# Editing a minibinder against a plant ribosomal protein uL6

The target was a large ribosomal subunit protein uL6 alpha-beta domain-containing protein from Mesangiospermae: MEAKFFRFLKLVGVGFKARSESQGRELFLKLGFSHEVQFTAPPAVRVFCFKPNIICCTGIDKDRVHQFAGAVRSCKPPEVYKGKGILYIDEVIKTKPGKKQKK

The starting minibinder had 88 residues: SIEEKFYAVYNIIKRLFDVEEVEKEKDYIRFYRKSKDLEIELEREKYALYIGIARGKRRVELEFDDENMVKNARNFLEVMKDGFGLND

The predicted pose of the binder on its target:
């Protein structure tokens, strides 16, 4: 089995929610607009929402995954002042107090 | 209970990833699979479960805090198994 590329996005903002449908082919976003924003993933890309504020874009084609994730982020880029919007999070390292042990 | 959910996710991790427990405490388990350089962390908080998964330099971590946390954690773990190339 070959590894897939993935990119995670996080929705930051009160009432911002995401859901995926059609087995990862459709993405629907509630971003405070009067209507939901809809994206259709290209054939090489699938989208999953494990939580209402998390979007995972994945697929075997790195460029297609990044292009799709970039398009989604561009519809509500993070605001400089309050940071509301859609953020990339796939490089975040979470550290627990007293638990950063690696071999 | 959060305890039951913690053990449910523990069992899912063991079934999906063929990992060994390399650190185990009351509210925290770290799993590792040397042949794949795969690390999984599972932590229980009062009302939430934290799951971190890493292979090589890539790390993804999420916290699950709702009534569907076991189902959501399973979905996350299955997608990550596929995304990290661990399906046979």
């Amino acid at each position: 089995m070959e590894a897939k590329f993935f990119r995670f996005l996080k929705l930051v903002g009160v009432g911002f929610k995401a859901r995926s449908e059609s087995q990862g082919r459709e993405l629907f976003l509630k971003l405070g607009f009067s209507h939901e924003v809809q994206f259709t993933a290209p054939p090489a890309v699938r989208v999953f929402c494990f939580k209402p504020n998390i979007i995972c874009c994945t697929g075997i084609d790195k460029d297609r995954v990044h292009q799709f994730a970039g398009a989604v982020r561009s519809c509500k880029p993070p605001e400089v002042y309050k940071g509301k919007g859609i953020l990339y999070i796939d490089e975040v390292i979470k550290t627990k107090p007293g638990k950063k042990q690696k071999k | 209970s959060i305890e039951e959910k913690f053990y449910a996710v523990y069992n899912i991790i063991k079934r999906l990833f063929d990992v060994e427990e390399v650190e185990k405490e009351k509210d925290y388990i770290r799993f590792y699979r040397k042949s794949k350089d795969l690390e999984i962390e599972l932590e229980r908080e009062k009302y939430a479960l934290y799951i971190g998964i890493a292979r090589g330099k890539r790390r993804v971590e999420l916290e699950f805090d709702d009534e569907n946390m076991v189902k959501n954690a399973r979905n996350f773990l299955e997608v990550m198994k596929d995304g990290f190339g661990l399906n046979d």

The site centred on a hydrophobic patch formed by target F6, F8, F48, F50 and I54, flanked by the lysines K4 and K51. The binder covered it with strand 5 and helix 2.

None of these binders was made or assayed, and all structures and binding effects are computed. Each round edited the parent, the best design up to that point.

## Round 1: R58W and N75L

With binder edits R58W in strand 5 and N75L in helix 2, predicted affinity was much higher. R58 had rested against target F6; tryptophan also reached target F8 and D90, hydrogen bonding to the latter. Leucine kept position 75 against target F50 with a nonpolar surface.

The binder shifted, and its K57 and R59 formed backbone hydrogen bonds with target I93 and E91. Both edits plausibly suited the aromatic patch, though their contributions were not separated. The variant became the parent.

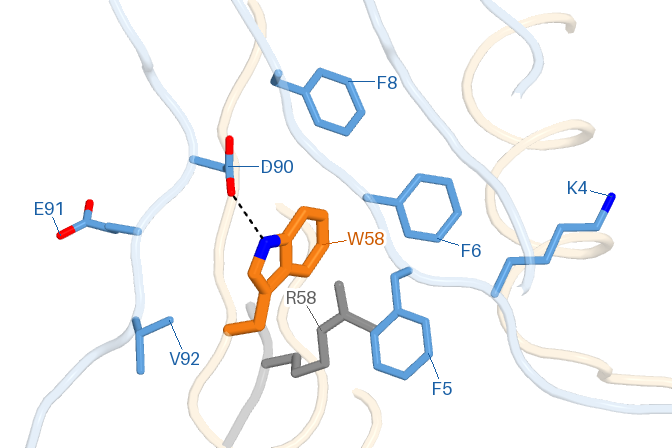
R58W, with the old side chain gray, the new one orange, and target residues including F6, F8 and D90 blue. Dashes in these pictures mark polar contacts in a single prediction; the text follows the consensus of the predictions, so the two can differ.

## Round 2: D65W and N72V

D65W in a loop and N72V in helix 2 made the design far less likely to bind, by the model. D65 had only grazed target K51, while N72 had hydrogen bonded to the backbone of target F50, which a valine side chain cannot do. The variant could not be placed reliably, so its contacts were unknown. Neither edit was kept.

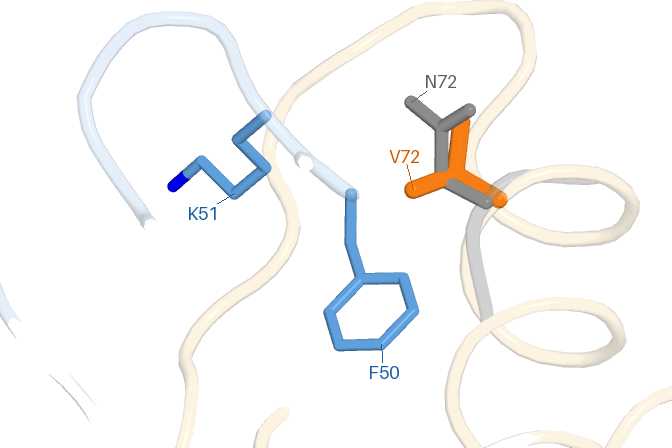
N72V, laid onto the parent's pose, near target F50 and K51.

## Round 3: K5P

K5P, in helix 1, improved predicted binding. Neither lysine nor proline made lasting contact with the target. A salt bridge appeared elsewhere, between binder E39 and target K96, but the contacts did not explain how proline helped. The edit was carried forward.

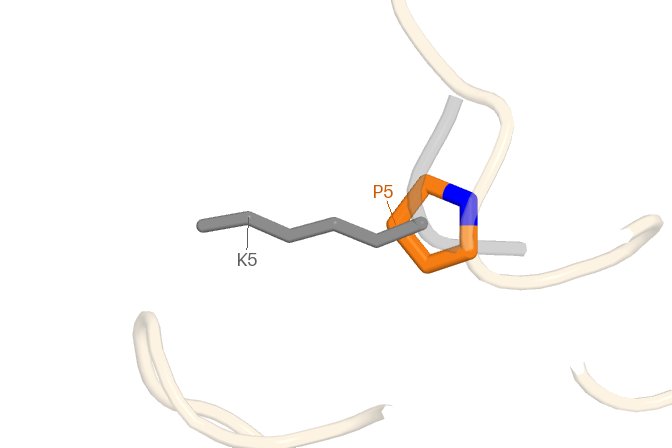
K5P, with no target residue near enough to draw.

## Round 4: R59S and D82G

Pairing R59S in strand 5 with D82G in helix 2 sharply lowered predicted affinity. Serine preserved the backbone bond to target E91 but lost arginine's contact with target I93. Glycine removed the salt bridge to target K4 and may have loosened the helix. Either edit could have been responsible, and both were dropped.

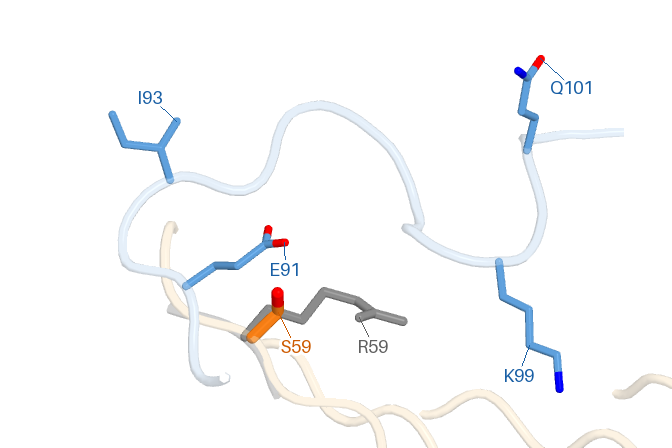
R59S beside target E91 and I93.

## Round 5: N72F

The helix 2 variant N72F was predicted to bind much more weakly. Asparagine had lain against target F50, whereas phenylalanine only brushed it, and binder F64 lost contact with target K51. The position apparently could not make use of a large ring, even beside an aromatic neighbour. The parent stayed.

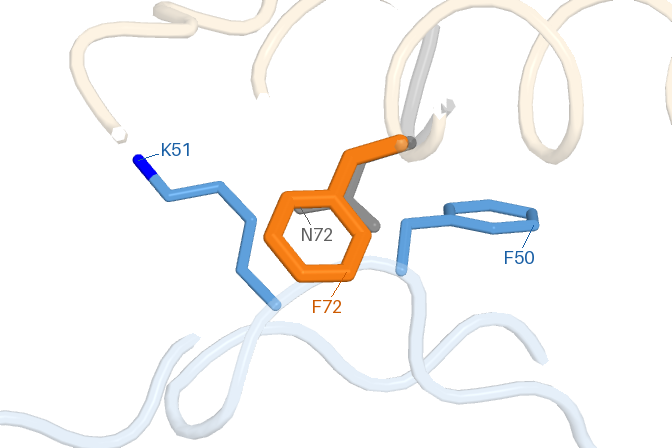
N72F near target F50 and K51.

## Round 6: L62F and D82S

L62F in strand 5 and D82S in helix 2 were together predicted to destabilize the complex greatly. Phenylalanine touched target F8 and I54, just as leucine had, while serine gave up the salt bridge to target K4. The binder moved, separating its W58 from target F6. Crowding, the lost charge or both may have mattered. The pair was discarded.

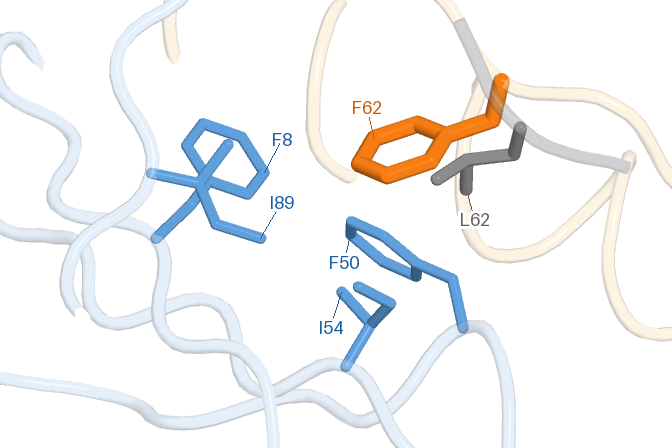
L62F among target F8, F50, I54 and I89.

## Round 7: E61S and F64W

Predicted binding was reduced by E61S and F64W, both in strand 5. E61 had hardly met target I89; serine hydrogen bonded to the backbone of target V92 and K94. Tryptophan remained against target K51 and added a bond to the target F50 backbone.

However, the binder repositioned, losing the bonds from K57 to target I93 and from W58 to target D90. The gains seemingly did not cover the losses, and the parent was retained.

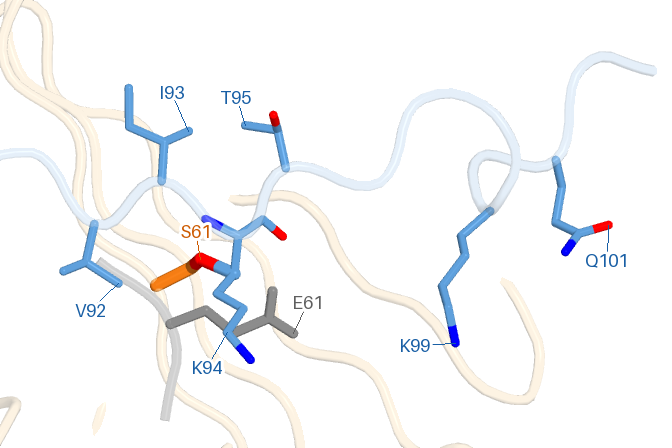
E61S near target V92, I93 and K94.

## Round 8: E45K and G83A

E45K in strand 3 and G83A in helix 2 gave a far lower predicted affinity. Position 45 had no stable target partner either way. Alanine kept glycine's backbone bond to target K4, but the pose changed and binder W58 left target F8. The added methyl may have obstructed a close approach, although the charge reversal could also have contributed. Neither edit went forward.

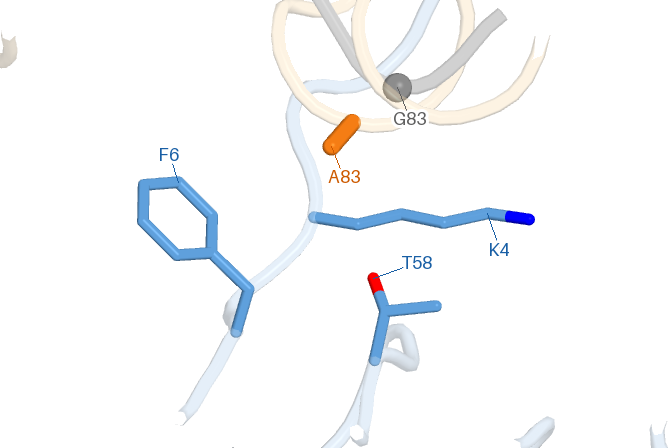
G83A beside target K4, F6 and T58.

## Round 9: K46E and W58R

By the model, a design with K46E in a loop and W58R in strand 5 was much less likely to bind. Neither residue at 46 engaged the target. Arginine touched target F6 and bonded to the target K4 backbone, but lacked tryptophan's contacts with target F8 and D90. The backbone bonds to target E91 and I93 also disappeared as the binder shifted, suggesting that tryptophan helped align strand 5. The parent stood.

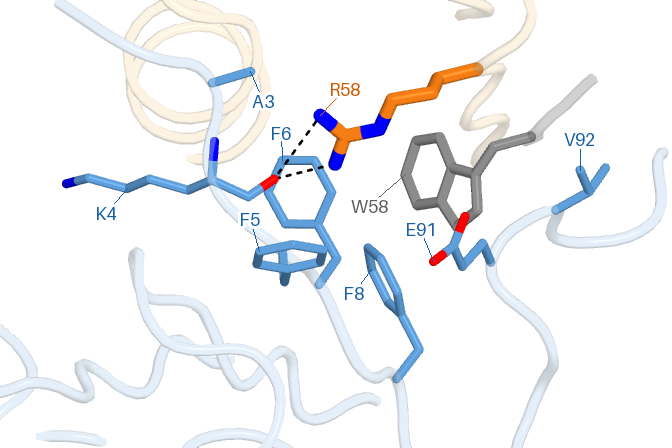
W58R near target K4, F6 and F8.

## Round 10: E39W

E39W, in strand 3, left predicted binding essentially unchanged. It exchanged a salt bridge to target K96 for contact with target P97 and G98. Either the trade was even or neither interaction counted for much. The edit was not adopted.

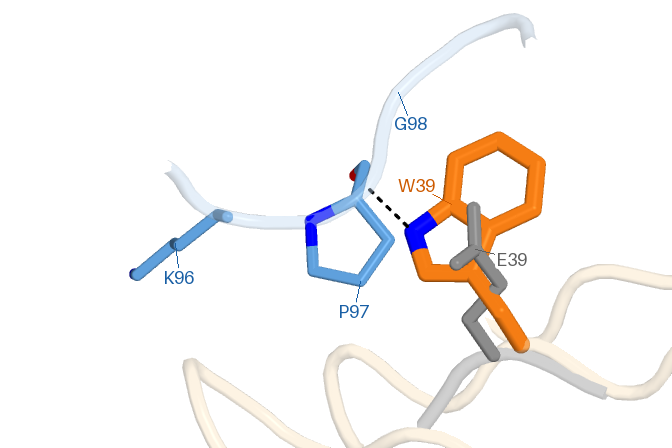
E39W alongside target K96, P97 and G98.

## Round 11: V60I and G83A

Combining V60I in strand 5 with G83A in helix 2 greatly reduced predicted binding. Valine had touched target F8, I89 and D90; in the altered pose, isoleucine met target F6 and F8. Alanine retained the bond to target K4 and pressed on target F6, while binder W58 again lost target F8. This fitted a shortage of room at 83, without isolating it. Both edits were set aside.

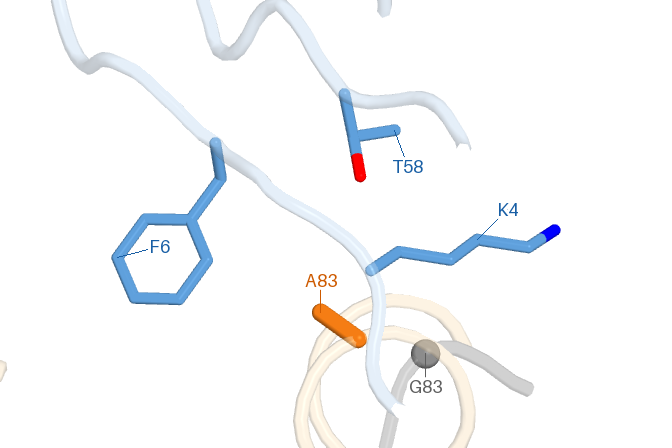
G83A with target K4, F6 and T58.

## Round 12: M80V

Predicted affinity was much lower after M80V in helix 2. Methionine had spanned target F6 and F8, but valine scarcely reached the former, and the binder shifted. A short, branched side chain probably left this part of the patch underfilled, and valine is also less suited to helices. The parent kept methionine.

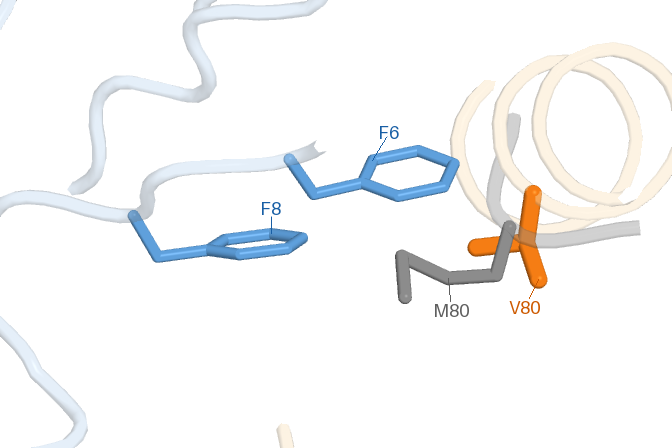
M80V next to target F6 and F8.

## Round 13: W58R and N87D

With W58R in strand 5 and N87D in a loop, the design was predicted to bind far more weakly. Position 87 had no persistent target contact before or after. As in round 9, arginine reached target K4 and F6 but not F8 or D90, and the backbone bonds to target E91 and I93 were lost. The repetition pointed to W58R as the likely cause. The variant was dropped.

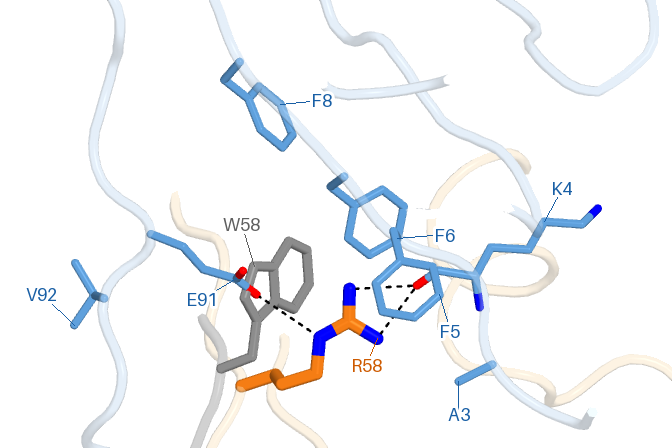
W58R among target K4, F6, F8 and E91.

## Round 14: G85Y

G85Y, in the loop after helix 2, was predicted to destabilize the complex severely. Glycine had grazed target M1, and tyrosine merely skimmed target F6. The binder moved and lost its hydrogen bonds to target D90 and I93. The loop may need glycine's small size or backbone freedom. The edit was not kept.

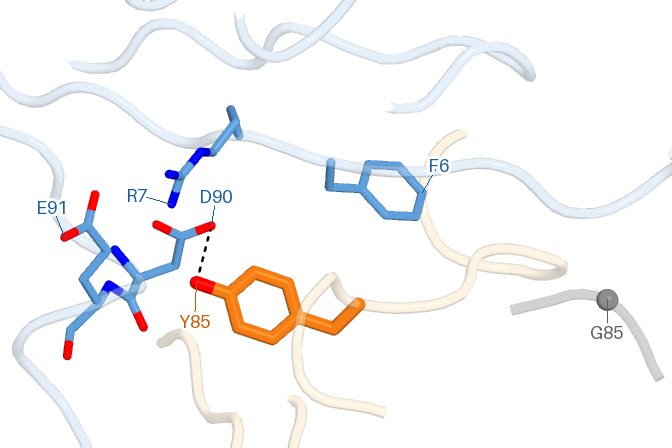
G85Y, with the parent laid onto the new pose, near target F6, R7, D90 and E91.

## Round 15: D18N and E63D

D18N in a loop and E63D in strand 5 yielded a design predicted to bind more tightly. Position 18 remained without a steady target partner. Aspartate at 63 preserved the backbone hydrogen bond to target K51 and added a salt bridge to it, perhaps because the shorter side chain placed its charge better. Binder D37 also replaced E39 as the partner of target K96. D18N may have contributed indirectly, and both edits entered the parent.

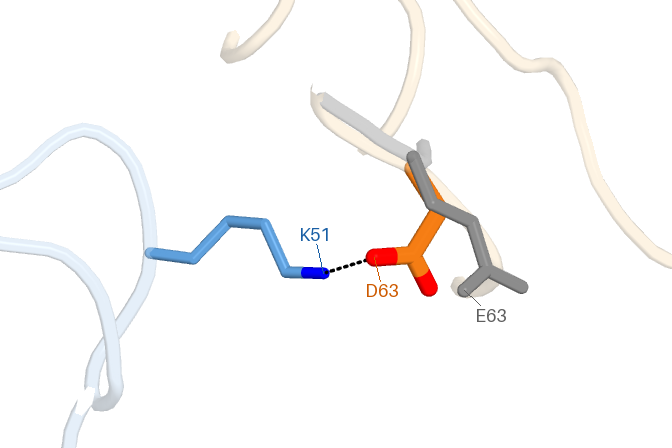
E63D beside target K51.

## Round 16: Y28Q and W58G

Y28Q in strand 2 and W58G in strand 5 reduced predicted binding steeply. Glutamine lost only a glancing contact with target K102. Glycine lost all of tryptophan's contacts with target F6, F8 and D90, and binder K57 parted from target I93 as the pose shifted. Removing the indole ring was probably the larger cost. Neither edit was retained.

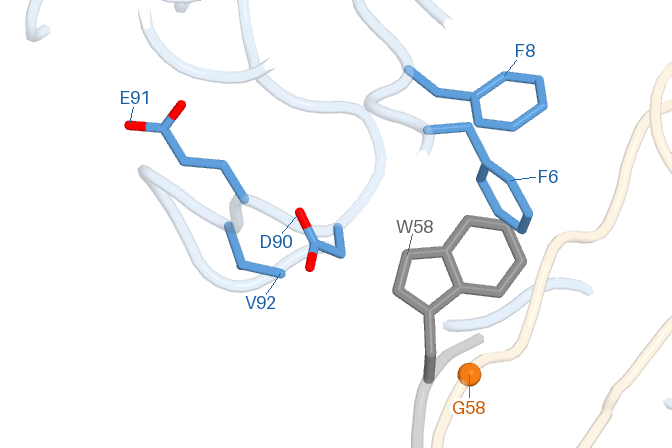
W58G near target F6, F8 and D90.

## The final design

The best design came from round 15 and carried K5P, D18N, R58W, E63D and N75L. Its predicted affinity was much higher than the starting design's, and its interface was modelled with confidence.

Final sequence: SIEEPFYAVYNIIKRLFNVEEVEKEKDYIRFYRKSKDLEIELEREKYALYIGIARGKWRVELDFDDENMVKNARLFLEVMKDGFGLND

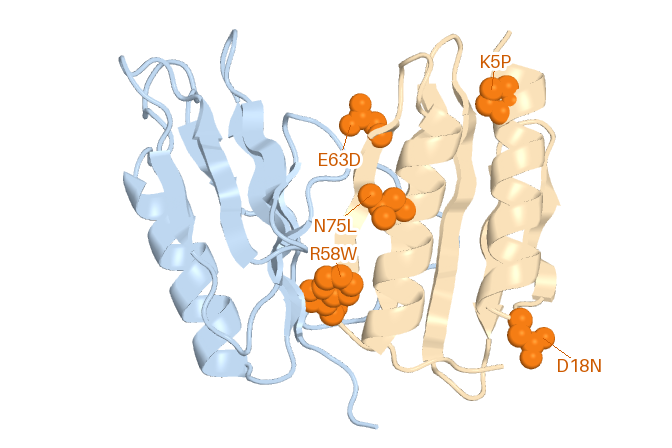
The final complex, with the target pale blue, the binder pale orange, and side chains that differ from the start as orange spheres.

## What the predictions favored

The predictions favored hydrophobic cover for the target's phenylalanines. The strongest evidence was for tryptophan at binder 58, linking target F6, F8 and D90, and a long, flexible methionine at 80. Binder V60, L62, L75, F76, V79 and F84 completed this surface, though none was varied alone.

Polar contacts bordered that core. Binder K57 and R59 paired through the backbone with target I93 and E91, while the aspartates at binder 63 and 82 met target K51 and K4. The favored designs also kept a small, polar asparagine at 72 and glycines at 83 and 85.

The predictions argued against valine at 80 and aromatic rings at 72 or 85. Paired edits also cautioned against replacing W58, enlarging 62 or 83, or removing the charge at 82. New contacts generally did not pay when they came with a shift that broke the backbone pairing with target I93.